# Nanobody swaps against PH0763

The target is the putative transcriptional regulatory protein PH0763 from Thermococci.

Target sequence: MKTFLTEQQIKVLVLRAKGLKQSEIAKILKTTRANVSILEKRALEKIEKAKNTLLLWEQINSKVNVNVKAGEDIFSVPEKLFKKADEAGVKVPYSTAEIIAFLVEHAPIENRLAKRDFVIFLDSKNRLRISDCLINLDEIEKK

Starting nanobody, numbered sequentially rather than by an antibody scheme: DVQLQASGGGSVQAGGSLRLSCVASQNITDDDLFGWYRQVPGSQRERVALIYQDHTYYAGSVEGRFTISRDNAKNSIYLQMNNLKPEDSAVYYCRAVAGRSYWGQGTQVTVSS

Here is the predicted structure of the unmutated complex.
């Protein structure tokens, strides 16, 4: 299986998941604790970048996404999401109340208002997702 | 600065019914989101039922058995719980999202077999 993790990074992560300390892993891998620490840090950075890459890929391929601007009332978002879904011929498997609860639980908000720009979208499994990446979509479709 | 007072919990045999009430200290409107959540000790709170205007949500485990309703004149939100099961036993919390998110104190529901 191909991955961005090196073989040594995989070994470190597997042993950490089993509960071993970095010093114990260093003994097993015949290296220093400092090297194990670097391997683990870089492995976790690769995992985080991979998660962000997959989220962005889901966002790019989403047929139903809504840009929410800072200061916008998040209670207005479900109507926008349903409008996008109607335009795309996609059924939204959530009620208005459920979408609002999701936004309150996961979106960057204060007092019902968006604290900063974000995107809400349906991923390929029809799950609601939040992304803080507004890259290029509006610029690509300049009017 | 909205206070929510939840009540109506108690002990009941499986198959029984309970009606939970939540009274808000300020006027409630259709423009606010209200809900009931529940928590078993050692677990995170889970969403049970929500109401916003005419829109409702129910968790799959309670759909068809529980009904959320709102009476704006009484500043109250209700959860009618029918055909209760032992797995419904939990502390139930009401929630209001009216600008900020507010939580009521819990009310215990215990369903015995």
């Amino acid at each position: 299986m191909k991955t961005f993790l090196t073989e040594q990074q995989i070994k470190v992560l597997v042993l950490r998941a089993k509960g071993l300390k970095q010093s114990e892993i260093a003994k097993i891998l015949k290296t220093t604790r400092a090297n194990v620490s670097i391997l683990e840090k870089r492995a976790l950075e690769k995992i985080e970048k991979a998660k962000n890459t997959l989220l962005l890929w889901e966002q790019i391929n989403s047929k139903v996404n809504v840009n929410v601007k800072a200061g916008e009332d998040i209670f207005s978002v479900p109507e926008k999401l349903f409008k996008k879904a109607d335009e795309a011929g996609v059924k939204v498997p959530y009620s208005t109340a459920e979408i609002i609860a999701f936004l309150v639980e996961h979106a960057p908000i204060e007092n019902r208002l968006a604290k900063r720009d974000f995107v809400i979208f349906l991923d390929s499994k029809n799950r609601l997702r939040i992304s803080d990446c507004l890259i290029n979509l509006d610029e690509i479709e300049k009017k | 600065d909205v206070q929510l007072q939840a009540s109506g919990g108690g002990s009941v045999q499986a198959g029984g019914s309970l009606r939970l009430s939540c009274v808000a200290s300020q006027n409630i409107t259709d423009d606010d989101l209200f809900g009931w959540y529940r928590q078993v000790p050692g677990s995170q709170r889970e969403r049970v039922a929500l109401i916003y205007q005419d829109h409702t949500y129910y968790a799959g485990s309670v759909e068809g058995r529980f009904t959320i309703s709102r009476d704006n004149a009484k500043n109250s939100i209700y959860l009618q719980m029918n055909n209760l099961k032992p797995e419904d036993s939990a502390v139930y919390y009401c929630r209001a999202v009216a600008g900020r998110s507010y939580w009521g104190q819990g009310t215990q529901v215990t369903v015995s077999s």

All structures and binding outcomes here are computed predictions, not measurements.

## Mutant 1

The binder with Tyr52 to Phe, His55 to Glu and Gly99 to Asn is predicted to outbind the starting design and becomes the template, the base for further swaps. In CDR2, Phe52 still sits against target Phe75, Thr96, Ala97 and Ile100, so the hydroxyl seems dispensable. His55 rests on target Thr96, whereas Glu55 hydrogen-bonds to its side chain and backbone. In CDR3, Asn99 keeps the backbone bond to target Arg112. The new bonds may explain the gain, though no swap is isolated.

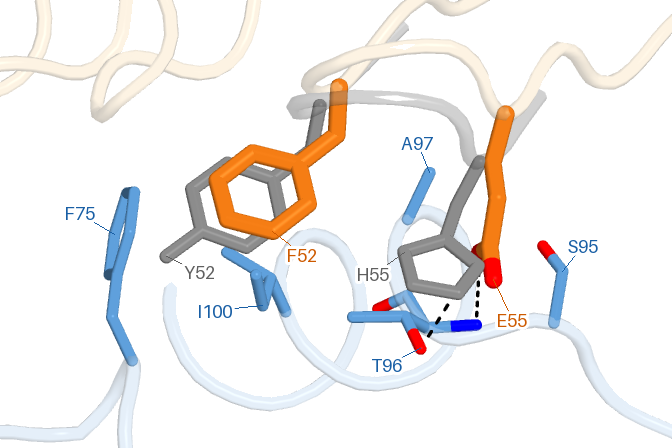
Tyr52 to Phe and His55 to Glu beside target Phe75, Thr96, Ala97 and Ile100, with old side chains gray, new ones orange and target residues blue. The close-ups each come from a single predicted structure, whose polar contacts are dashed; the text goes by what most predictions agree on, which may be fewer bonds.

## Mutant 2

The form with Leu50 to Tyr and Tyr57 to His is predicted to grip far less tightly than the template. The original CDR2 residues lie against target Ala97 and Glu98 respectively, but the mutant cannot be placed reliably. Extra bulk at 50 or poorer packing at 57 could be responsible.

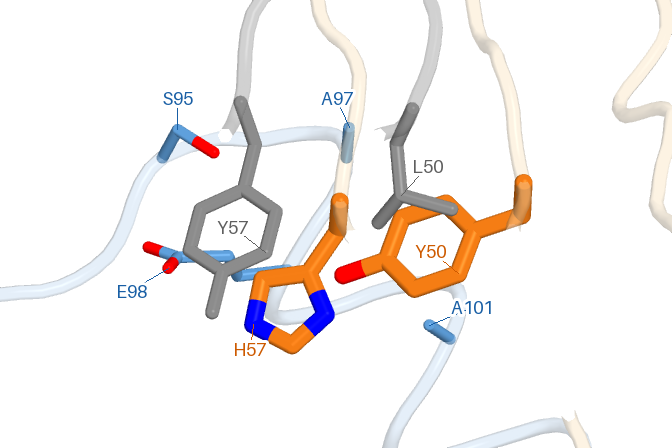
Leu50 to Tyr and Tyr57 to His near target Ala97, Glu98 and Ala101.

## Mutant 3

The Tyr57 to Leu, Arg100 to Gly variant is modelled to engage about as strongly as the template, which stays. Leu57 keeps the contact with target Glu98 and adds Ala97, while Gly100 in CDR3 gives up most contact with target Asn111. Elsewhere, binder Glu55 gains a hydrogen bond to target Ser95, and binder Leu33 leaves target Ala97 and Ala101. Gains and losses may cancel.

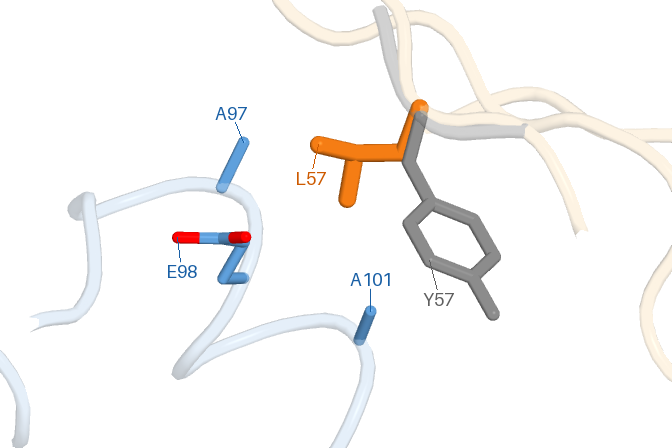
Tyr57 to Leu near target Ala97, Glu98 and Ala101, with the old binder overlaid on the new pose.

## Mutant 4

With Gln53 to Arg and Ser101 to Asp, predicted affinity improves, making this the template. Position 53 in CDR2 has no consistent target contact before or after. Asp101 in CDR3 grazes target Val104, where serine has no stable partner, and binder Asn99 loses its backbone bond to target Arg112. These contacts do not explain the gain.

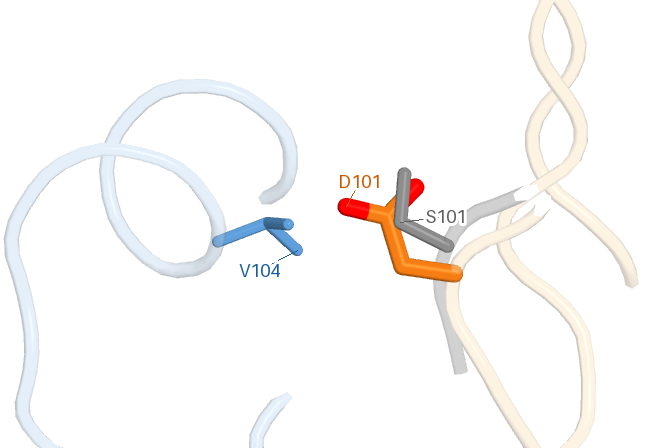
Ser101 to Asp beside target Val104.

## Mutant 5

The binder with Leu50 to Arg and Tyr57 to Asn is predicted to underperform the template badly. No dependable binding mode emerges. The swaps put charged and polar groups where the template packs against target Ala97 and Glu98, which suggests this patch prefers nonpolar partners.

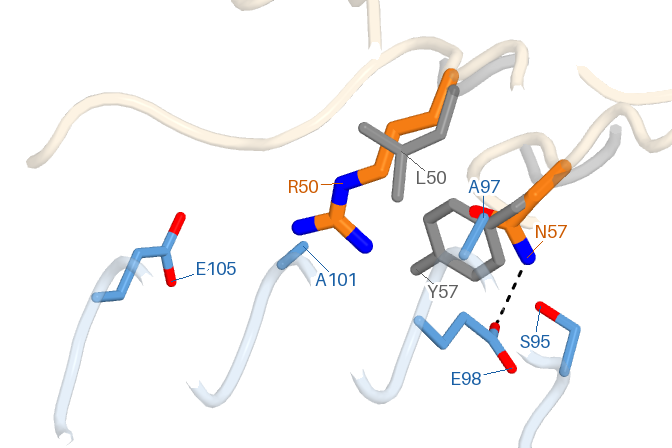
Leu50 to Arg and Tyr57 to Asn near target Ala97, Glu98, Ala101 and Glu105.

## Mutant 6

The Glu55 to Gln, Tyr57 to Lys form is expected to grip far less tightly. In the template, Glu55 hydrogen-bonds to the backbone of target Thr96 and Tyr57 leans on target Glu98. Glutamine can also accept hydrogen bonds, and lysine could pair with glutamate, but the mutant's placement is too uncertain to support either idea.

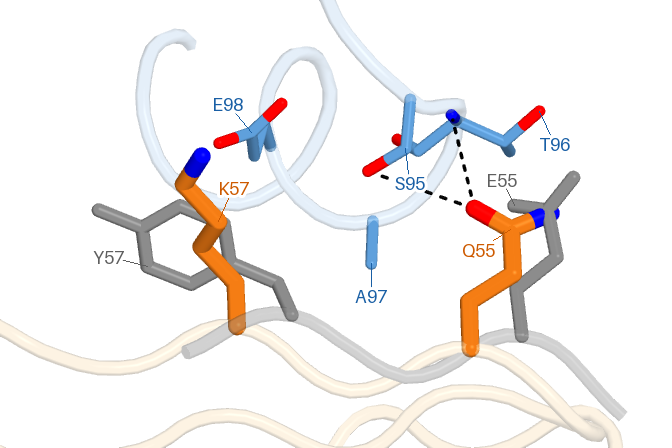
Glu55 to Gln and Tyr57 to Lys along target Ser95 through Glu98.

## Mutant 7

The variant with Asp31 to Asn, Leu33 to Pro and Phe52 to Tyr is computed to engage far less strongly than the template. It has no reliable pose. In the template's CDR1, Asp31 only brushes target Phe75 and Arg112, while Leu33 covers target Ala97, Ile100 and Ala101. Tyrosine at 52 fits its patch in the starting design, so proline, which restricts the backbone, is the likelier but unproven cause.

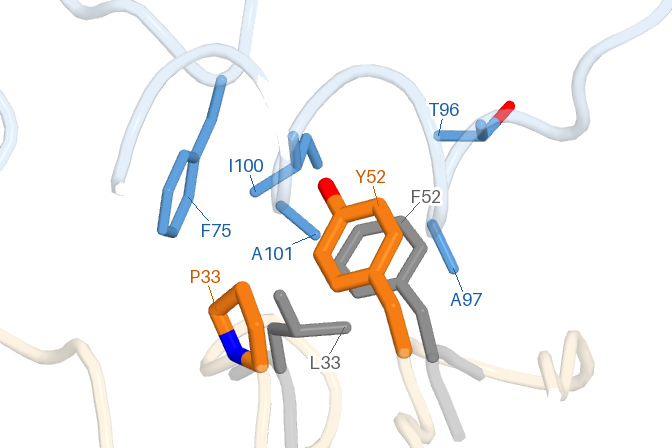
Phe52 to Tyr and Leu33 to Pro near target Phe75, Ala97, Ile100 and Ala101.

## Mutant 8

With Thr29 to Ser, Tyr57 to Leu and Val97 to Leu, predicted affinity improves, and all three enter the template. Position 29 in CDR1 remains off the interface, and Leu57 retains the contact with target Glu98. In CDR3, the longer Leu97 keeps target Phe75 and trades Val104 for Asn111 and Arg112. Target Arg112 also gains a hydrogen bond from the backbone of binder Asp31 and a salt bridge with binder Asp32. This may outweigh the lost bond between binder Tyr37 and target Glu105.

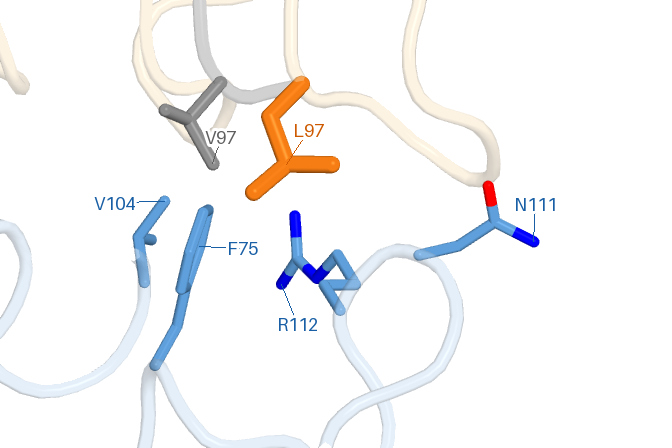
Val97 to Leu among target Phe75, Val104, Asn111 and Arg112.

## Mutant 9

The binder with Glu55 to Tyr and Leu57 to Asp is predicted to fall far short of the template. Tyr55 still touches target Thr96 and Ala97 but lacks glutamate's hydrogen bonds to their backbone. Asp57 brings a negative charge close to target Glu98, where leucine is neutral. Both lost bonds and repulsion plausibly contribute.

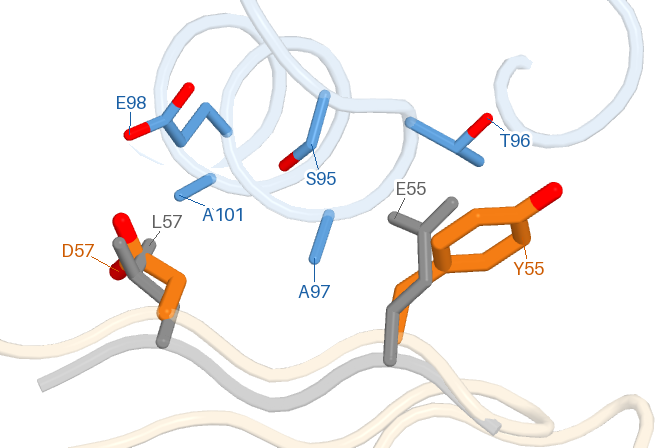
Glu55 to Tyr and Leu57 to Asp near target Thr96, Ala97 and Glu98.

## Mutant 10

The Arg100 to Pro, Asp101 to Tyr form is modelled to grip far less tightly. Pro100 loses the packing against target Asn111, and Tyr101 loses the backbone hydrogen bond to it, merely skimming target Ile109. The salt bridge from binder Asp32 to target Arg112 also disappears. A reshaped CDR3 may be loosening the hold on this target loop.

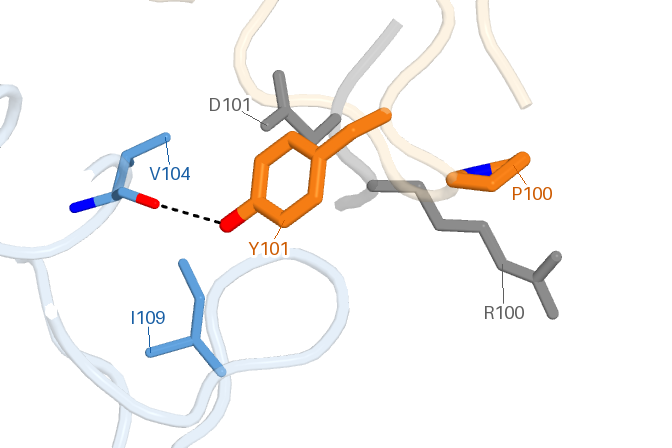
Arg100 to Pro and Asp101 to Tyr near target Val104 and Ile109, with the old binder overlaid on the new pose.

## Mutant 11

The Leu50 to Val, Arg100 to Pro variant is predicted to engage less strongly than the template. Leu50 reaches target Ala101, but the shorter valine finds no lasting contact. Pro100 stays against target Asn111 this time, so the contacts point toward position 50, although proline may carry its own cost.

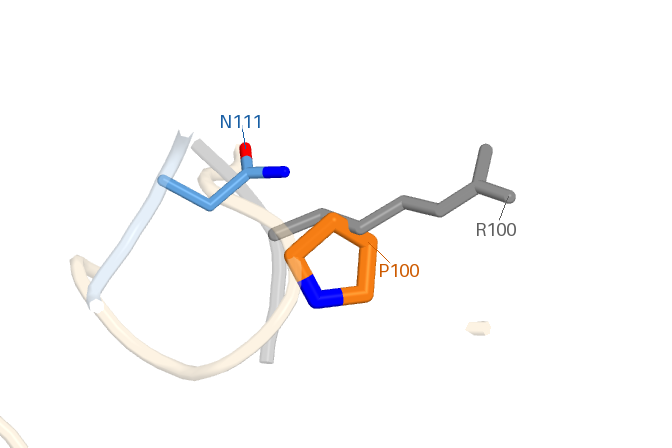
Arg100 to Pro beside target Asn111.

## Mutant 12

With Asp32 to Leu and Leu97 to Ala, predicted affinity drops sharply from the template's. The bound arrangement becomes uncertain. Leucine cannot reproduce the salt bridge from Asp32 to target Arg112, and alanine is probably too small to span target Phe75, Asn111 and Arg112 as Leu97 does.

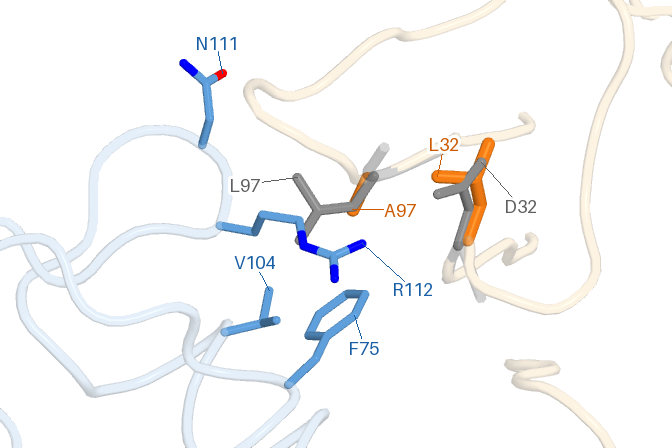
Leu97 to Ala and Asp32 to Leu near target Phe75, Asn111 and Arg112, with the mutant overlaid on the template's pose.

## Mutant 13

The binder with Asp31 to Phe and Ala98 to Gly is predicted to outbind the template and replaces it. Phe31 drops the backbone bond to target Arg112 without finding a steady partner, and Gly98 in CDR3 grazes that arginine just as alanine does. Nearby, binder Asp32 gains target Phe75, binder Leu33 moves from target Phe75 and Ile100 to Val104, and binder Tyr37 regains its bond to target Glu105. The benefit therefore looks indirect.

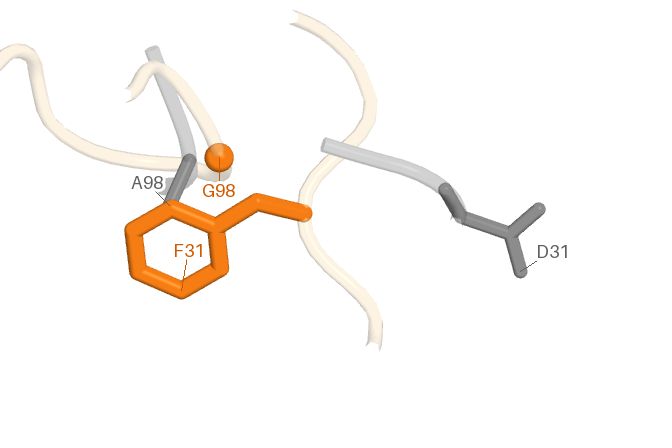
Asp31 to Phe and Ala98 to Gly, with the old binder overlaid on the new pose and no target residue near enough to draw.

## Mutant 14

The Phe52 to Met, Arg95 to Val form is expected to grip far less tightly. No trustworthy complex results. Flexible methionine may substitute poorly for the ring against target Phe75, Thr96, Ala97 and Ile100. In CDR3, valine's side chain cannot supply the hydrogen bond that Arg95 donates to the backbone of target Val104.

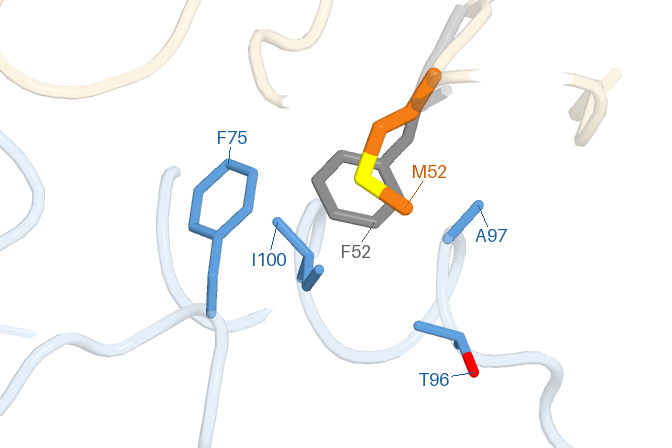
Phe52 to Met beside target Phe75, Thr96, Ala97 and Ile100.

## Mutant 15

The variant with Leu57 to Arg, Gly98 to Thr and Arg100 to Ile is computed to engage far less strongly than the template. Arg57 exchanges leucine's contact with target Ala97 for a salt bridge to target Glu98 and a hydrogen bond to target Ser95. Thr98 still skims target Arg112, Ile100 still meets target Asn111, and binder Leu33 leaves target Val104. The contacts do not account for so large a loss, and a new salt bridge evidently guarantees no gain.

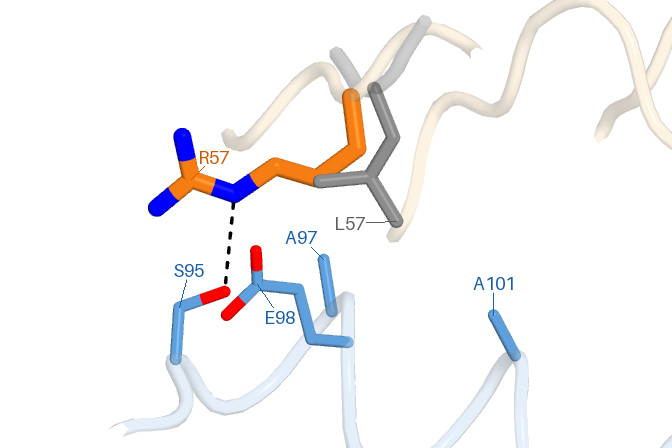
Leu57 to Arg near target Ser95, Ala97 and Glu98.

## Mutant 16

With Asn99 to Leu and Asp101 to Gly, predicted affinity is roughly retained, and the template stays. Leu99 settles against target Arg112, which asparagine only brushes. Gly101 keeps the backbone hydrogen bond to target Asn111, suggesting that this bond needs no side chain at 101.

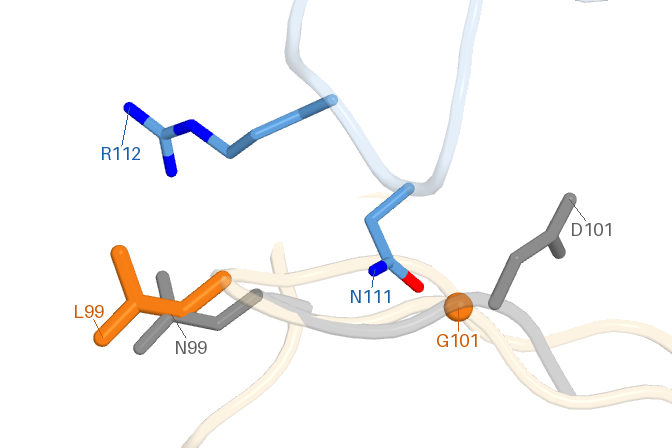
Asn99 to Leu and Asp101 to Gly beside target Asn111 and Arg112.

## What the target wants

Mutant 13 is the best design and is predicted to bind far better than the start. It carries the swaps of mutants 1, 4, 8 and 13.

Final sequence: DVQLQASGGGSVQAGGSLRLSCVASQNISDFDLFGWYRQVPGSQRERVALIFRDETLYAGSVEGRFTISRDNAKNSIYLQMNNLKPEDSAVYYCRALGNRDYWGQGTQVTVSS

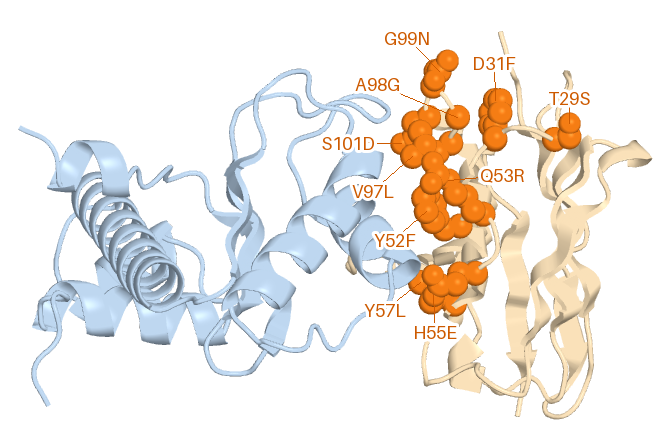
The final complex, with the target pale blue, the binder pale orange and side chains that differ from the start as orange spheres.

Swaps always come in groups here, so preferences at single positions are inferences. In CDR2, the predictions favor an aromatic ring at 52 against target Phe75 and Ile100, leucines at 50 and 57 over target Ala101, Ala97 and Glu98, and glutamate at 55 to accept hydrogen bonds around target Ser95 and Thr96.

At the target's Asn111 and Arg112 loop, they favor an acid at binder position 32, leucine at 97 and a backbone at 101 placed to hydrogen-bond. Binder Leu33 and Arg95 hold target Val104, while framework Tyr37 and Arg47, never swapped, give target Glu105 a hydrogen bond and a salt bridge.

The predictions disfavor designs that replace binder Leu50 or Glu55, put charged or small polar residues at 57, introduce proline at 33 or 100, or cut back to small side chains at 95 or 97.